The target is Ferrous iron transport protein A from Eubacteriales.

Target sequence: MQALTEIKPGESCTVKWMVTGARIAEWMEKHSITEGSRIRVIQNCMGDLIIGTEKEKVAVGREIAFRIKV

Starting nanobody, numbered sequentially along the chain: QVQLQESGGGLVQAGGSLRLSCAASGNVSNIYTMGWYRQAPGKERELVASIRSSGSTLYADSVKGRFTISRDNAKNTVYLQMNSLKPEDTAVYYCAALRVEKRLSGGLFSGADIYWGQGTQVTVSS

Modelled complex:
Amino acid sequence: MQALTEIKPGESCTVKWMVTGARIAEWMEKHSITEGSRIRVIQNCMGDLIIGTEKEKVAVGREIAFRIKV
Amino acid sequence: QVQLQESGGGLVQAGGSLRLSCAASGNVSNIYTMGWYRQAPGKERELVASIRSSGSTLYADSVKGRFTISRDNAKNTVYLQMNSLKPEDTAVYYCAALRVEKRLSGGLFSGADIYWGQGTQVTVSS
């Protein structure tokens, strides 16, 4: 089990859990980022990540991405 | 569109110092993070240091205590002070800028794009 920040650009992974607060988890669920989601790391931008979900591309700050376990 | 112009690279002896600068121009609103990558021959490009508009910094372990990143938000310019240089620091150094269109709640962003400079050579001789 590793943090999303350790996934190399171009690779996909499955979210196993998130160690975020409920408000952050609720916001991320609106963007299809929840336990069981398949996501692709598109780019690592100085620690912040651009990721792809089934339907959209969003950037995630490194502090939050570190708390997403895959 | 953002253009990045690096300066300050060159040849220096081990133990010496250099200061890199990178000025952003063009559509410079909403530059969230600026920073430096480096790429040595035969190696992958690696993050060296970054600084957010807030002043929050990140350093690679290999440069902590020797390199200091700083930023002038009014000039959209980032600096890298490199002290105690080692031959292993020899690389092409690339400025990078992350521009975001909108900050979302919860640490998410929309409209994020990264921009790159053309690179400046740093050579540290023994």
């Amino acid at each position: 089990m590793q943090a999303l920040t350790e996934i190399k650009p171009g690779e996909s992974c499955t979210v196993k859990w998130m160690v975020t607060g409920a408000r952050i988890a609720e916001w991320m669920e609106k963007h299809s980022i929840t336990e069981g989601s398949r996501i692709r790391v598109i780019q690592n931008c100085m620690g912040d990540l651009i990721i792809g979900t089934e339907k959209e591309k969003v950037a995630v700050g490194r502090e939050i991405a570190f708390r997403i376990k895959v | 569109q953002v253009q990045l112009q690096e300066s300050g690279g060159g040849l220096v002896q081990a133990g010496g110092s250099l200061r890199l600068s990178c000025a952003a121009s063009g559509n410079v609103s909403n530059i969230y993070t600026m920073g430096w990558y480096r790429q040595a021959p035969g190696k992958e490009r690696e993050l060296v240091a970054s600084i957010r508009s807030s002043g929050s910094t990140l350093y690679a372990d290999s440069v902590k205590g020797r390199f200091t990143i700083s930023r002038d938000n009014a000039k959209n310019t980032v600096y890298l002070q490199m002290n105690s240089l080692k031959p292993e620091d020899t690389a092409v150094y690339y400025c990078a800028a992350l521009r975001v269109e909108k900050r979302l709640s919860g640490g998410l962003f929309s409209g994020a794009d990264i921009y790159w400079g053309q690179g400046t050579q740093v050579t540290v001789s023994s």

All structures and binding effects here are computed rather than measured, so they may be mistaken.

True or false: A96->S, S105->F and F109->L together would cost the nanobody some of its binding.

Prediction: True, much of it. Before mutation, framework-adjacent A96 rests against the target's M46, while further along CDR3, S105 meets the target's W27 and F109 makes a backbone hydrogen bond to its A59. The variant has no reliable pose, so we cannot tell which change is responsible.

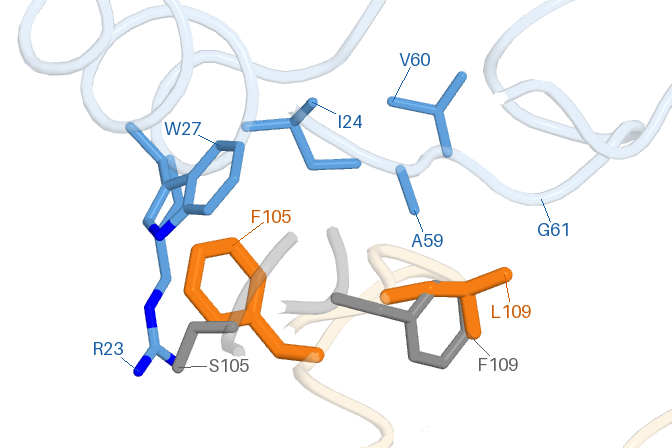
F109->L and S105->F near the target's W27 and A59, with old side chains gray, new ones orange and target residues blue. Dashes in these pictures mark polar contacts in a single prediction; some don't hold up in repeat predictions, and the text doesn't count them.

Is the effect of S50->D, G106->Y and I114->T on affinity positive, negative or null?

Prediction: Strongly negative. S50 in CDR2 starts against the target's M46, and in CDR3, G106 grazes the target's I24 and I64 while I114 covers its C45. A charge beside methionine may be costly, but no dependable pose emerges to check this.

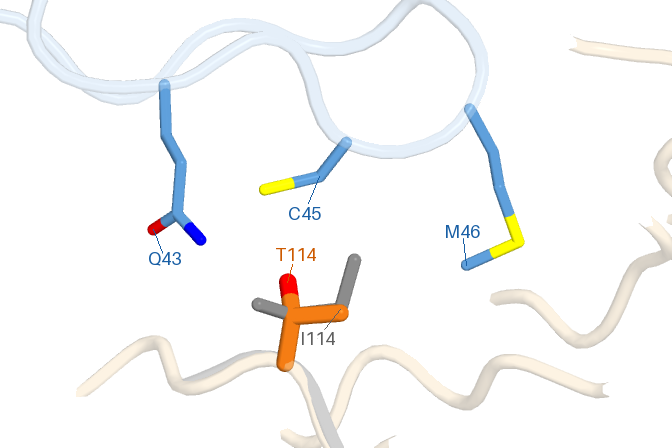
I114->T, overlaid on the earlier pose, near the target's Q43, C45 and M46.

Should G107->Q go into the affinity-maturation round?

Prediction: Optional; binding seems about the same. The glutamine keeps this CDR3 position's backbone hydrogen bond to the target's G61, lies against its G61, E63 and I64, and hydrogen-bonds to E63. There is evidently room for a side chain, but the extra contacts bring no clear gain, and the starting design remains the running best.

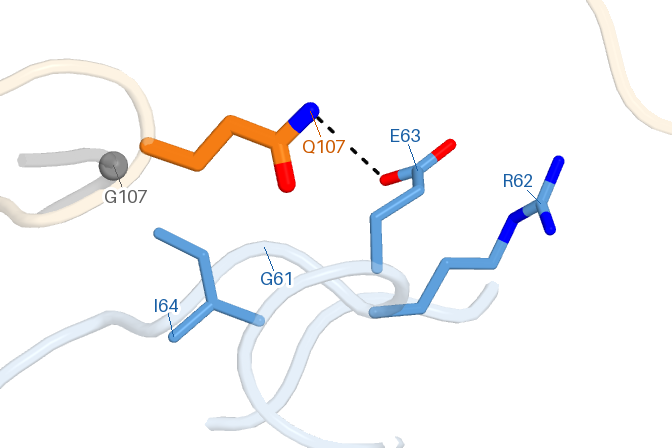
G107->Q beside the target's G61, E63 and I64.

Any binding benefit from R52->F?

Prediction: None; it is a major liability. R52 in CDR2 forms salt bridges with the target's D48 and E63, despite the target's positive R62 nearby. Phenylalanine cannot pair with either acid, which may be why the variant finds no convincing pose.

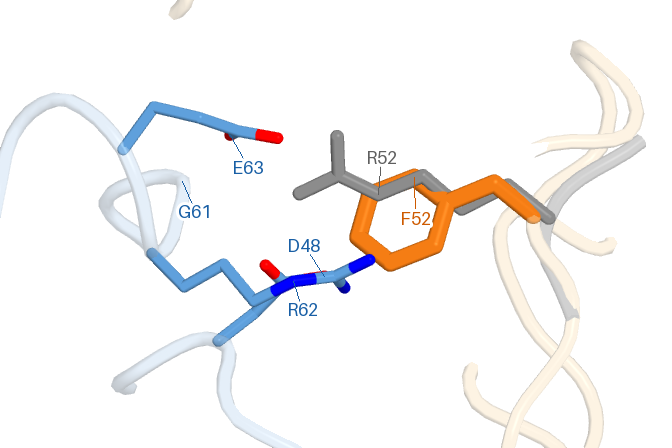
R52->F, overlaid on the earlier pose, near the target's D48, R62 and E63.

Would A112->P help or hurt the interaction?

Prediction: Help, a great deal. Alanine at this CDR3 position touches only the target's I50. Proline also reaches the target's strand at K57, V58 and A59, and its backbone hydrogen-bonds to K57, which now forms a salt bridge with the nanobody's D113. The rigid ring probably holds the loop in a shape that fits the strand. This becomes the running best.

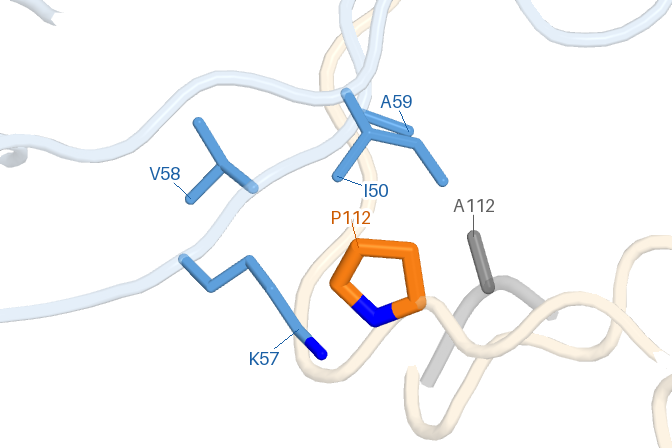
A112->P beside the target's I50, K57, V58 and A59.

True or false: G106->F, P112->A and I114->Y would cost the running best some of its binding.

Prediction: True, and the loss is large. F106 gains contact with the target's R23, I24 and W27, and Y114 extends to its M46. But position 112 falls back to touching only the target's I50, and both bonds to its K57 disappear. Given the previous trial, removing the proline likely explains at least part of the drop.

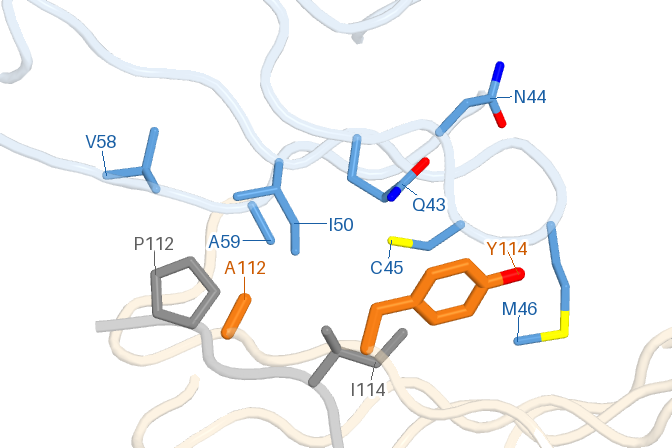
P112->A and I114->Y near the target's Q43, C45, M46, I50 and A59.

Is the effect of L58->K, A96->V and L108->F positive, negative or null?

Prediction: Negative. K58 in CDR2 still leans on the target's R62, but now puts like charges together. V96 stays against the target's M46. F108 in CDR3 spreads over more of the target's hydrophobic surface, including W27, M28 and I64, while leaving H31. Repulsion or crowding could each contribute.

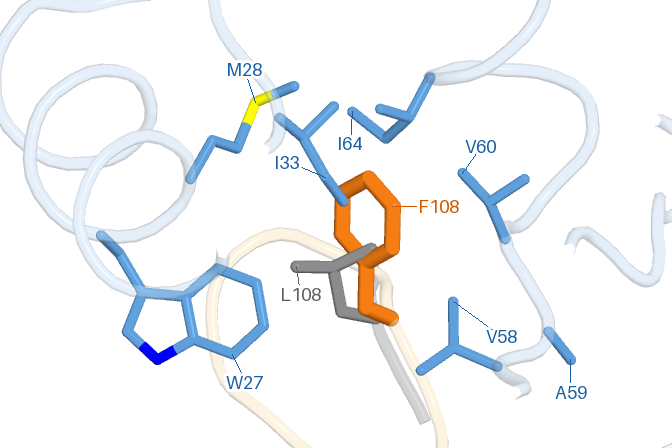
L108->F among the target's W27, M28, I33, V58, V60 and I64.

Should P112->W go into affinity maturation?

Prediction: No; it seems to undermine binding badly. Tryptophan touches the target's I50 and A59 but loses its K57 and V58, and the nanobody's D113 gives up its salt bridge. Bulk apparently cannot replace proline's shape.

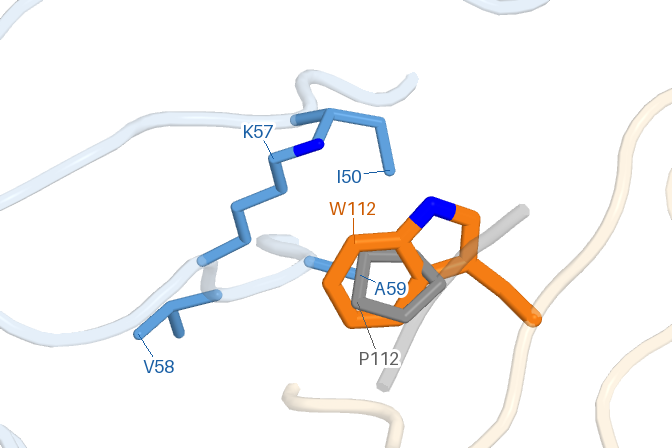
P112->W beside the target's I50, K57, V58 and A59.

Any binding benefit from F109->L on its own?

Prediction: None; it is a liability. Leucine keeps both the backbone hydrogen bond and the packing with the target's A59, so the contacts don't explain the loss. Perhaps the aromatic ring helps support CDR3 itself.

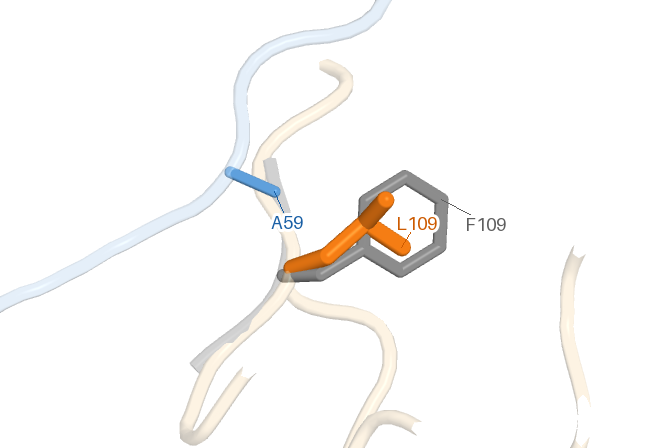
F109->L beside the target's A59.

Would S105->G help or hurt?

Prediction: Help. Serine sits against the target's W27, whereas glycine only brushes it, and the bonds from the nanobody's P112 and D113 to the target's K57 drop out. Nothing in the contacts accounts for a gain, though glycine may let the loop turn more comfortably. The mutation joins P112 in the running best.

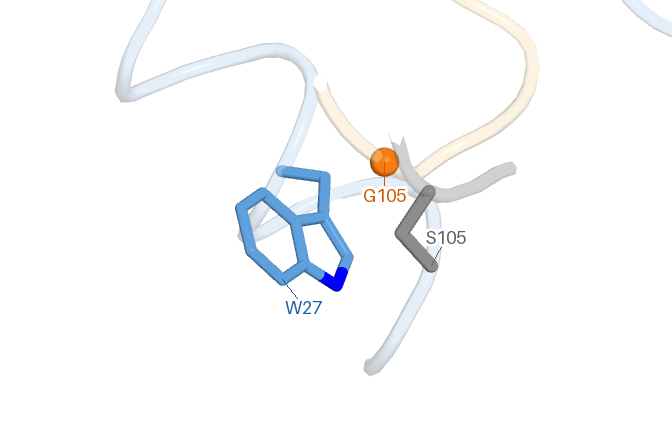
S105->G beside the target's W27.

True or false: A96->Y would cost the nanobody some of its binding.

Prediction: True, a lot. A96 lines a pocket for the target's M46, along with the nanobody's T33, Y37, L47 and S50. Tyrosine meets the target's C45 instead, and M46 loses T33 and Y37 and moves against the nanobody's L58. The ring seems to take up the space the methionine needs.

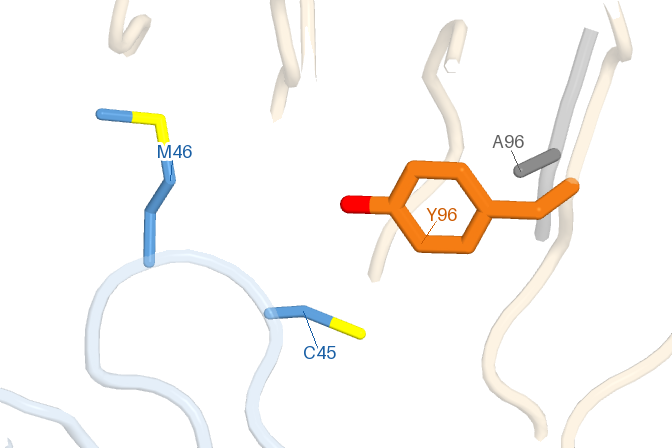
A96->Y near the target's C45 and M46.

Is the effect of Y32->D, S56->A and I114->M positive, negative or null?

Prediction: Strongly negative. Y32 in CDR1 and S56 in CDR2 lose their faint contacts, the first with the target's D48 and the second with its R62 and E63. M114 keeps the target's C45 and adds M46, while the nanobody's L108 slips off the target's H31 and I33. These modest shifts don't explain so large a drop.

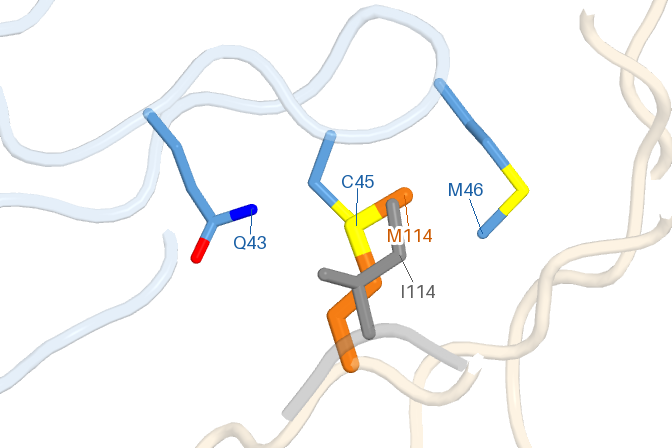
I114->M near the target's Q43, C45 and M46.

Should L108->G go into affinity maturation?

Prediction: No; it seems to weaken binding. Leucine fills a largely hydrophobic patch formed by the target's M28, H31, I33 and V60, and glycine leaves it vacant. The nanobody's R52 also loses its salt bridge to the target's E63. New contacts with the target's W27 and K57 apparently don't compensate.

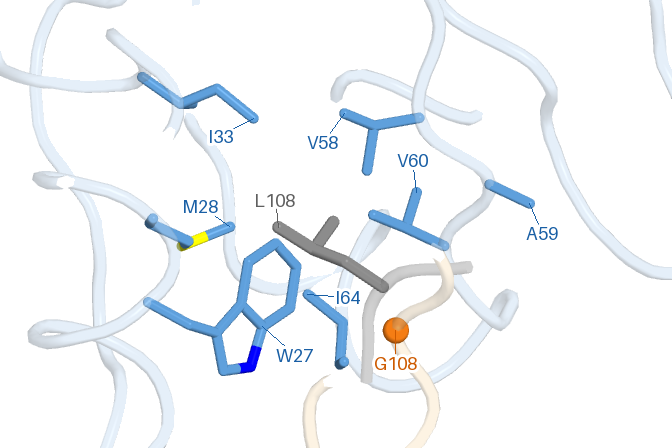
L108->G near the target's W27, M28, I33, V60 and I64.

Any binding benefit from S50->E, A96->S and G105->S?

Prediction: None; the set is a serious liability. Serine at 50 hydrogen-bonds to the backbone of the target's M46, whereas glutamate pairs with its R62 and sits near its like-charged D48. S96 makes no lasting contact, and M46 again leaves the nanobody's T33 and Y37. S105 returns to the target's W27, undoing an earlier gain. A disrupted methionine pocket is a plausible cause, though no mutation is isolated.

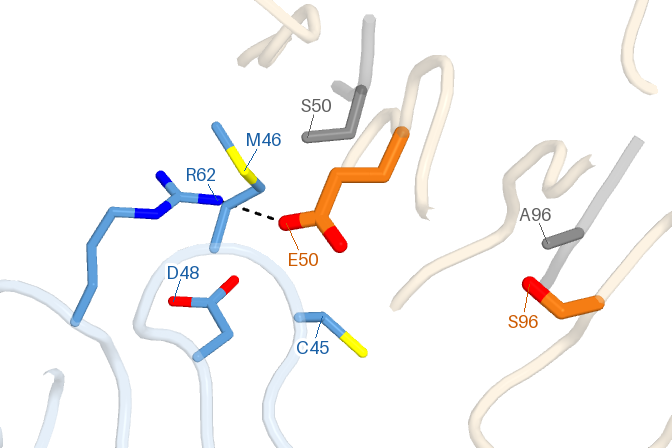
S50->E and A96->S near the target's C45, M46, D48 and R62.

Would G106->P, G107->L and I114->N help or hurt?

Prediction: Help. P106 settles against the target's W27, which glycine only grazed. L107 preserves the backbone bond to the target's G61 and lies along its E63 and I64. N114 keeps the target's C45 and adds a hydrogen bond to its Q43, and the nanobody's P112 regains its bond to the target's K57. Replacing two glycines may stiffen the loop, but the credit belongs to the set. All three enter the running best.

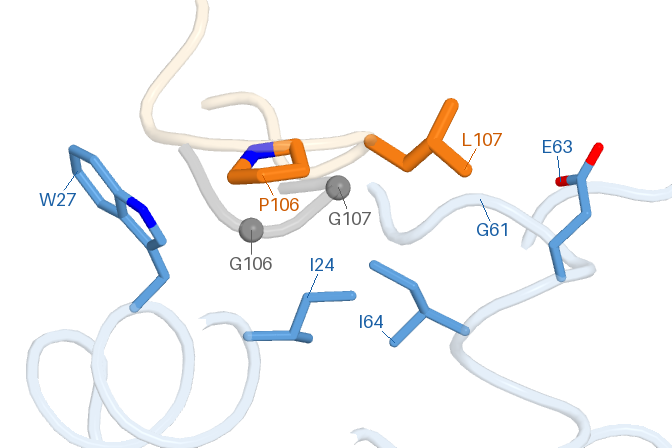
G106->P and G107->L near the target's W27, G61, E63 and I64.

True or false: P112->D would cost the nanobody some of its binding.

Prediction: True, by a wide margin. Aspartate still touches the target's I50 and forms a salt bridge with its K57, but gives up V58, A59 and the backbone hydrogen bond. The nanobody's R52 also loses the target's E63. A charge pair looks like a poor trade for proline's fit.

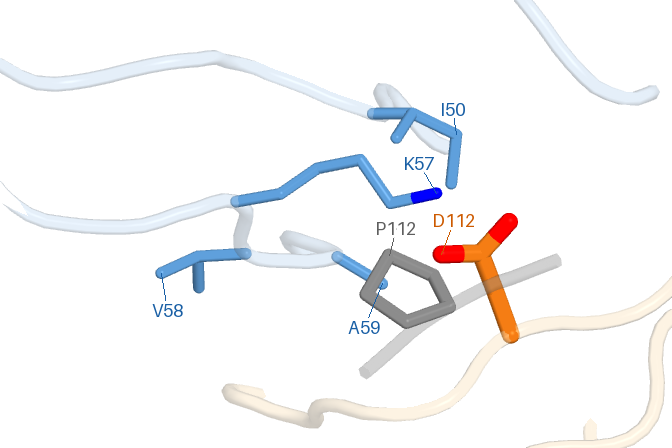
P112->D beside the target's I50, K57, V58 and A59.

Is the effect of L104->R positive, negative or null?

Prediction: Negative. Both side chains at this CDR3 position rest on the target's H31, so the contacts offer little explanation. Arginine gains no salt bridge, and its charge may simply suit the spot less well.

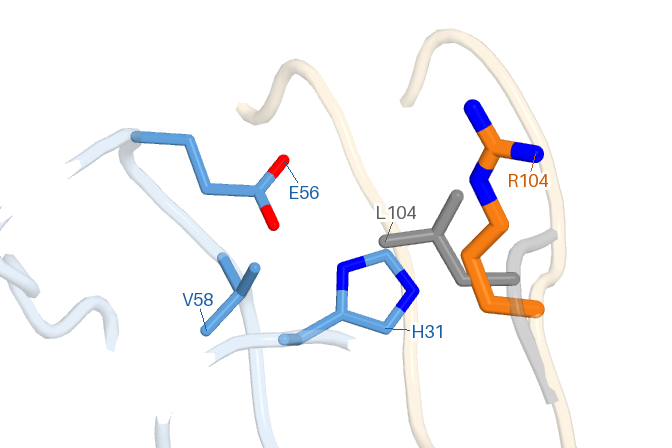
L104->R near the target's H31, E56 and V58.

Should R52->H go into affinity maturation?

Prediction: No; it seems to reduce binding. Histidine hydrogen-bonds to the target's D48 and R62 and avoids the like-charge pairing, but sacrifices the salt bridges to D48 and E63. With phenylalanine also faring poorly, the positive charge appears worth keeping.

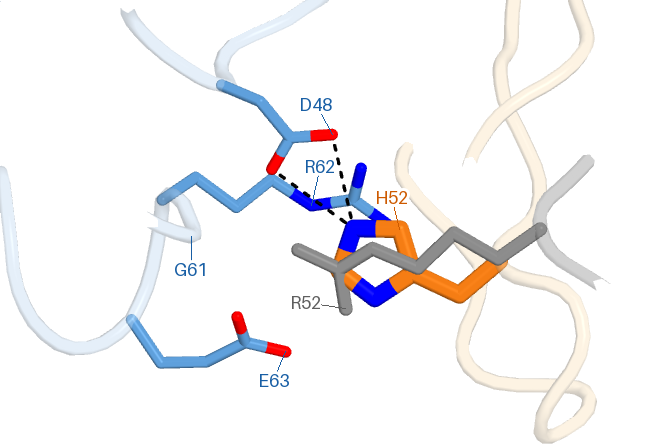
R52->H among the target's D48, R62 and E63.

The best design overall carries S105->G, G106->P, G107->L, A112->P and I114->N, all in CDR3. It has a confidently modelled interface and is predicted to bind far better than the start.

Final sequence: QVQLQESGGGLVQAGGSLRLSCAASGNVSNIYTMGWYRQAPGKERELVASIRSSGSTLYADSVKGRFTISRDNAKNTVYLQMNSLKPEDTAVYYCAALRVEKRLGPLLFSGPDNYWGQGTQVTVSS

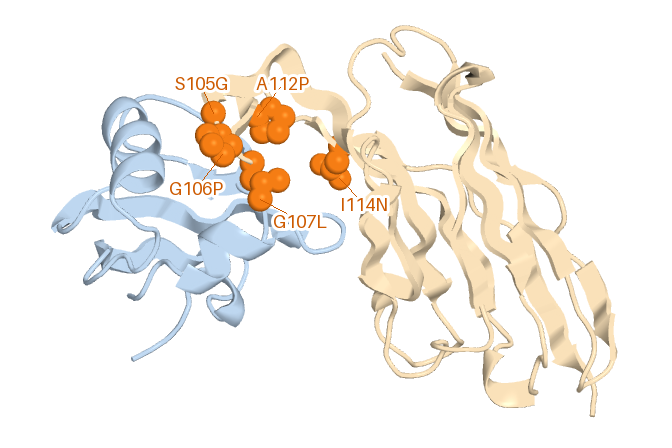
The final complex, with the target pale blue, the nanobody pale orange and side chains that differ from the start as orange spheres.

So what does this target want? The predictions favor an open, uncharged pocket for its M46, built from the nanobody's T33, Y37, L47, S50 and a small A96. Beside it, they favor arginine at 52 to bridge the target's D48 and E63.

In CDR3, the clearest preference is proline at 112, against the target's I50 and its K57 to A59 strand, where alanine, tryptophan and aspartate all fare far worse. The models also favor leucine at 104 and 108 near the target's H31, phenylalanine at 109 and glycine at 105, with the backbones of 107 and 109 bonded to the target's G61 and A59. P106, L107 and N114 are supported only as a group.

The predictions argue against bulk at 96, stripping the side chain from 108, charge at 104 and, less certainly, acids at 50 or lysine at 58. Extra contacts alone are a poor guide, since fit and loop shape seem to matter more.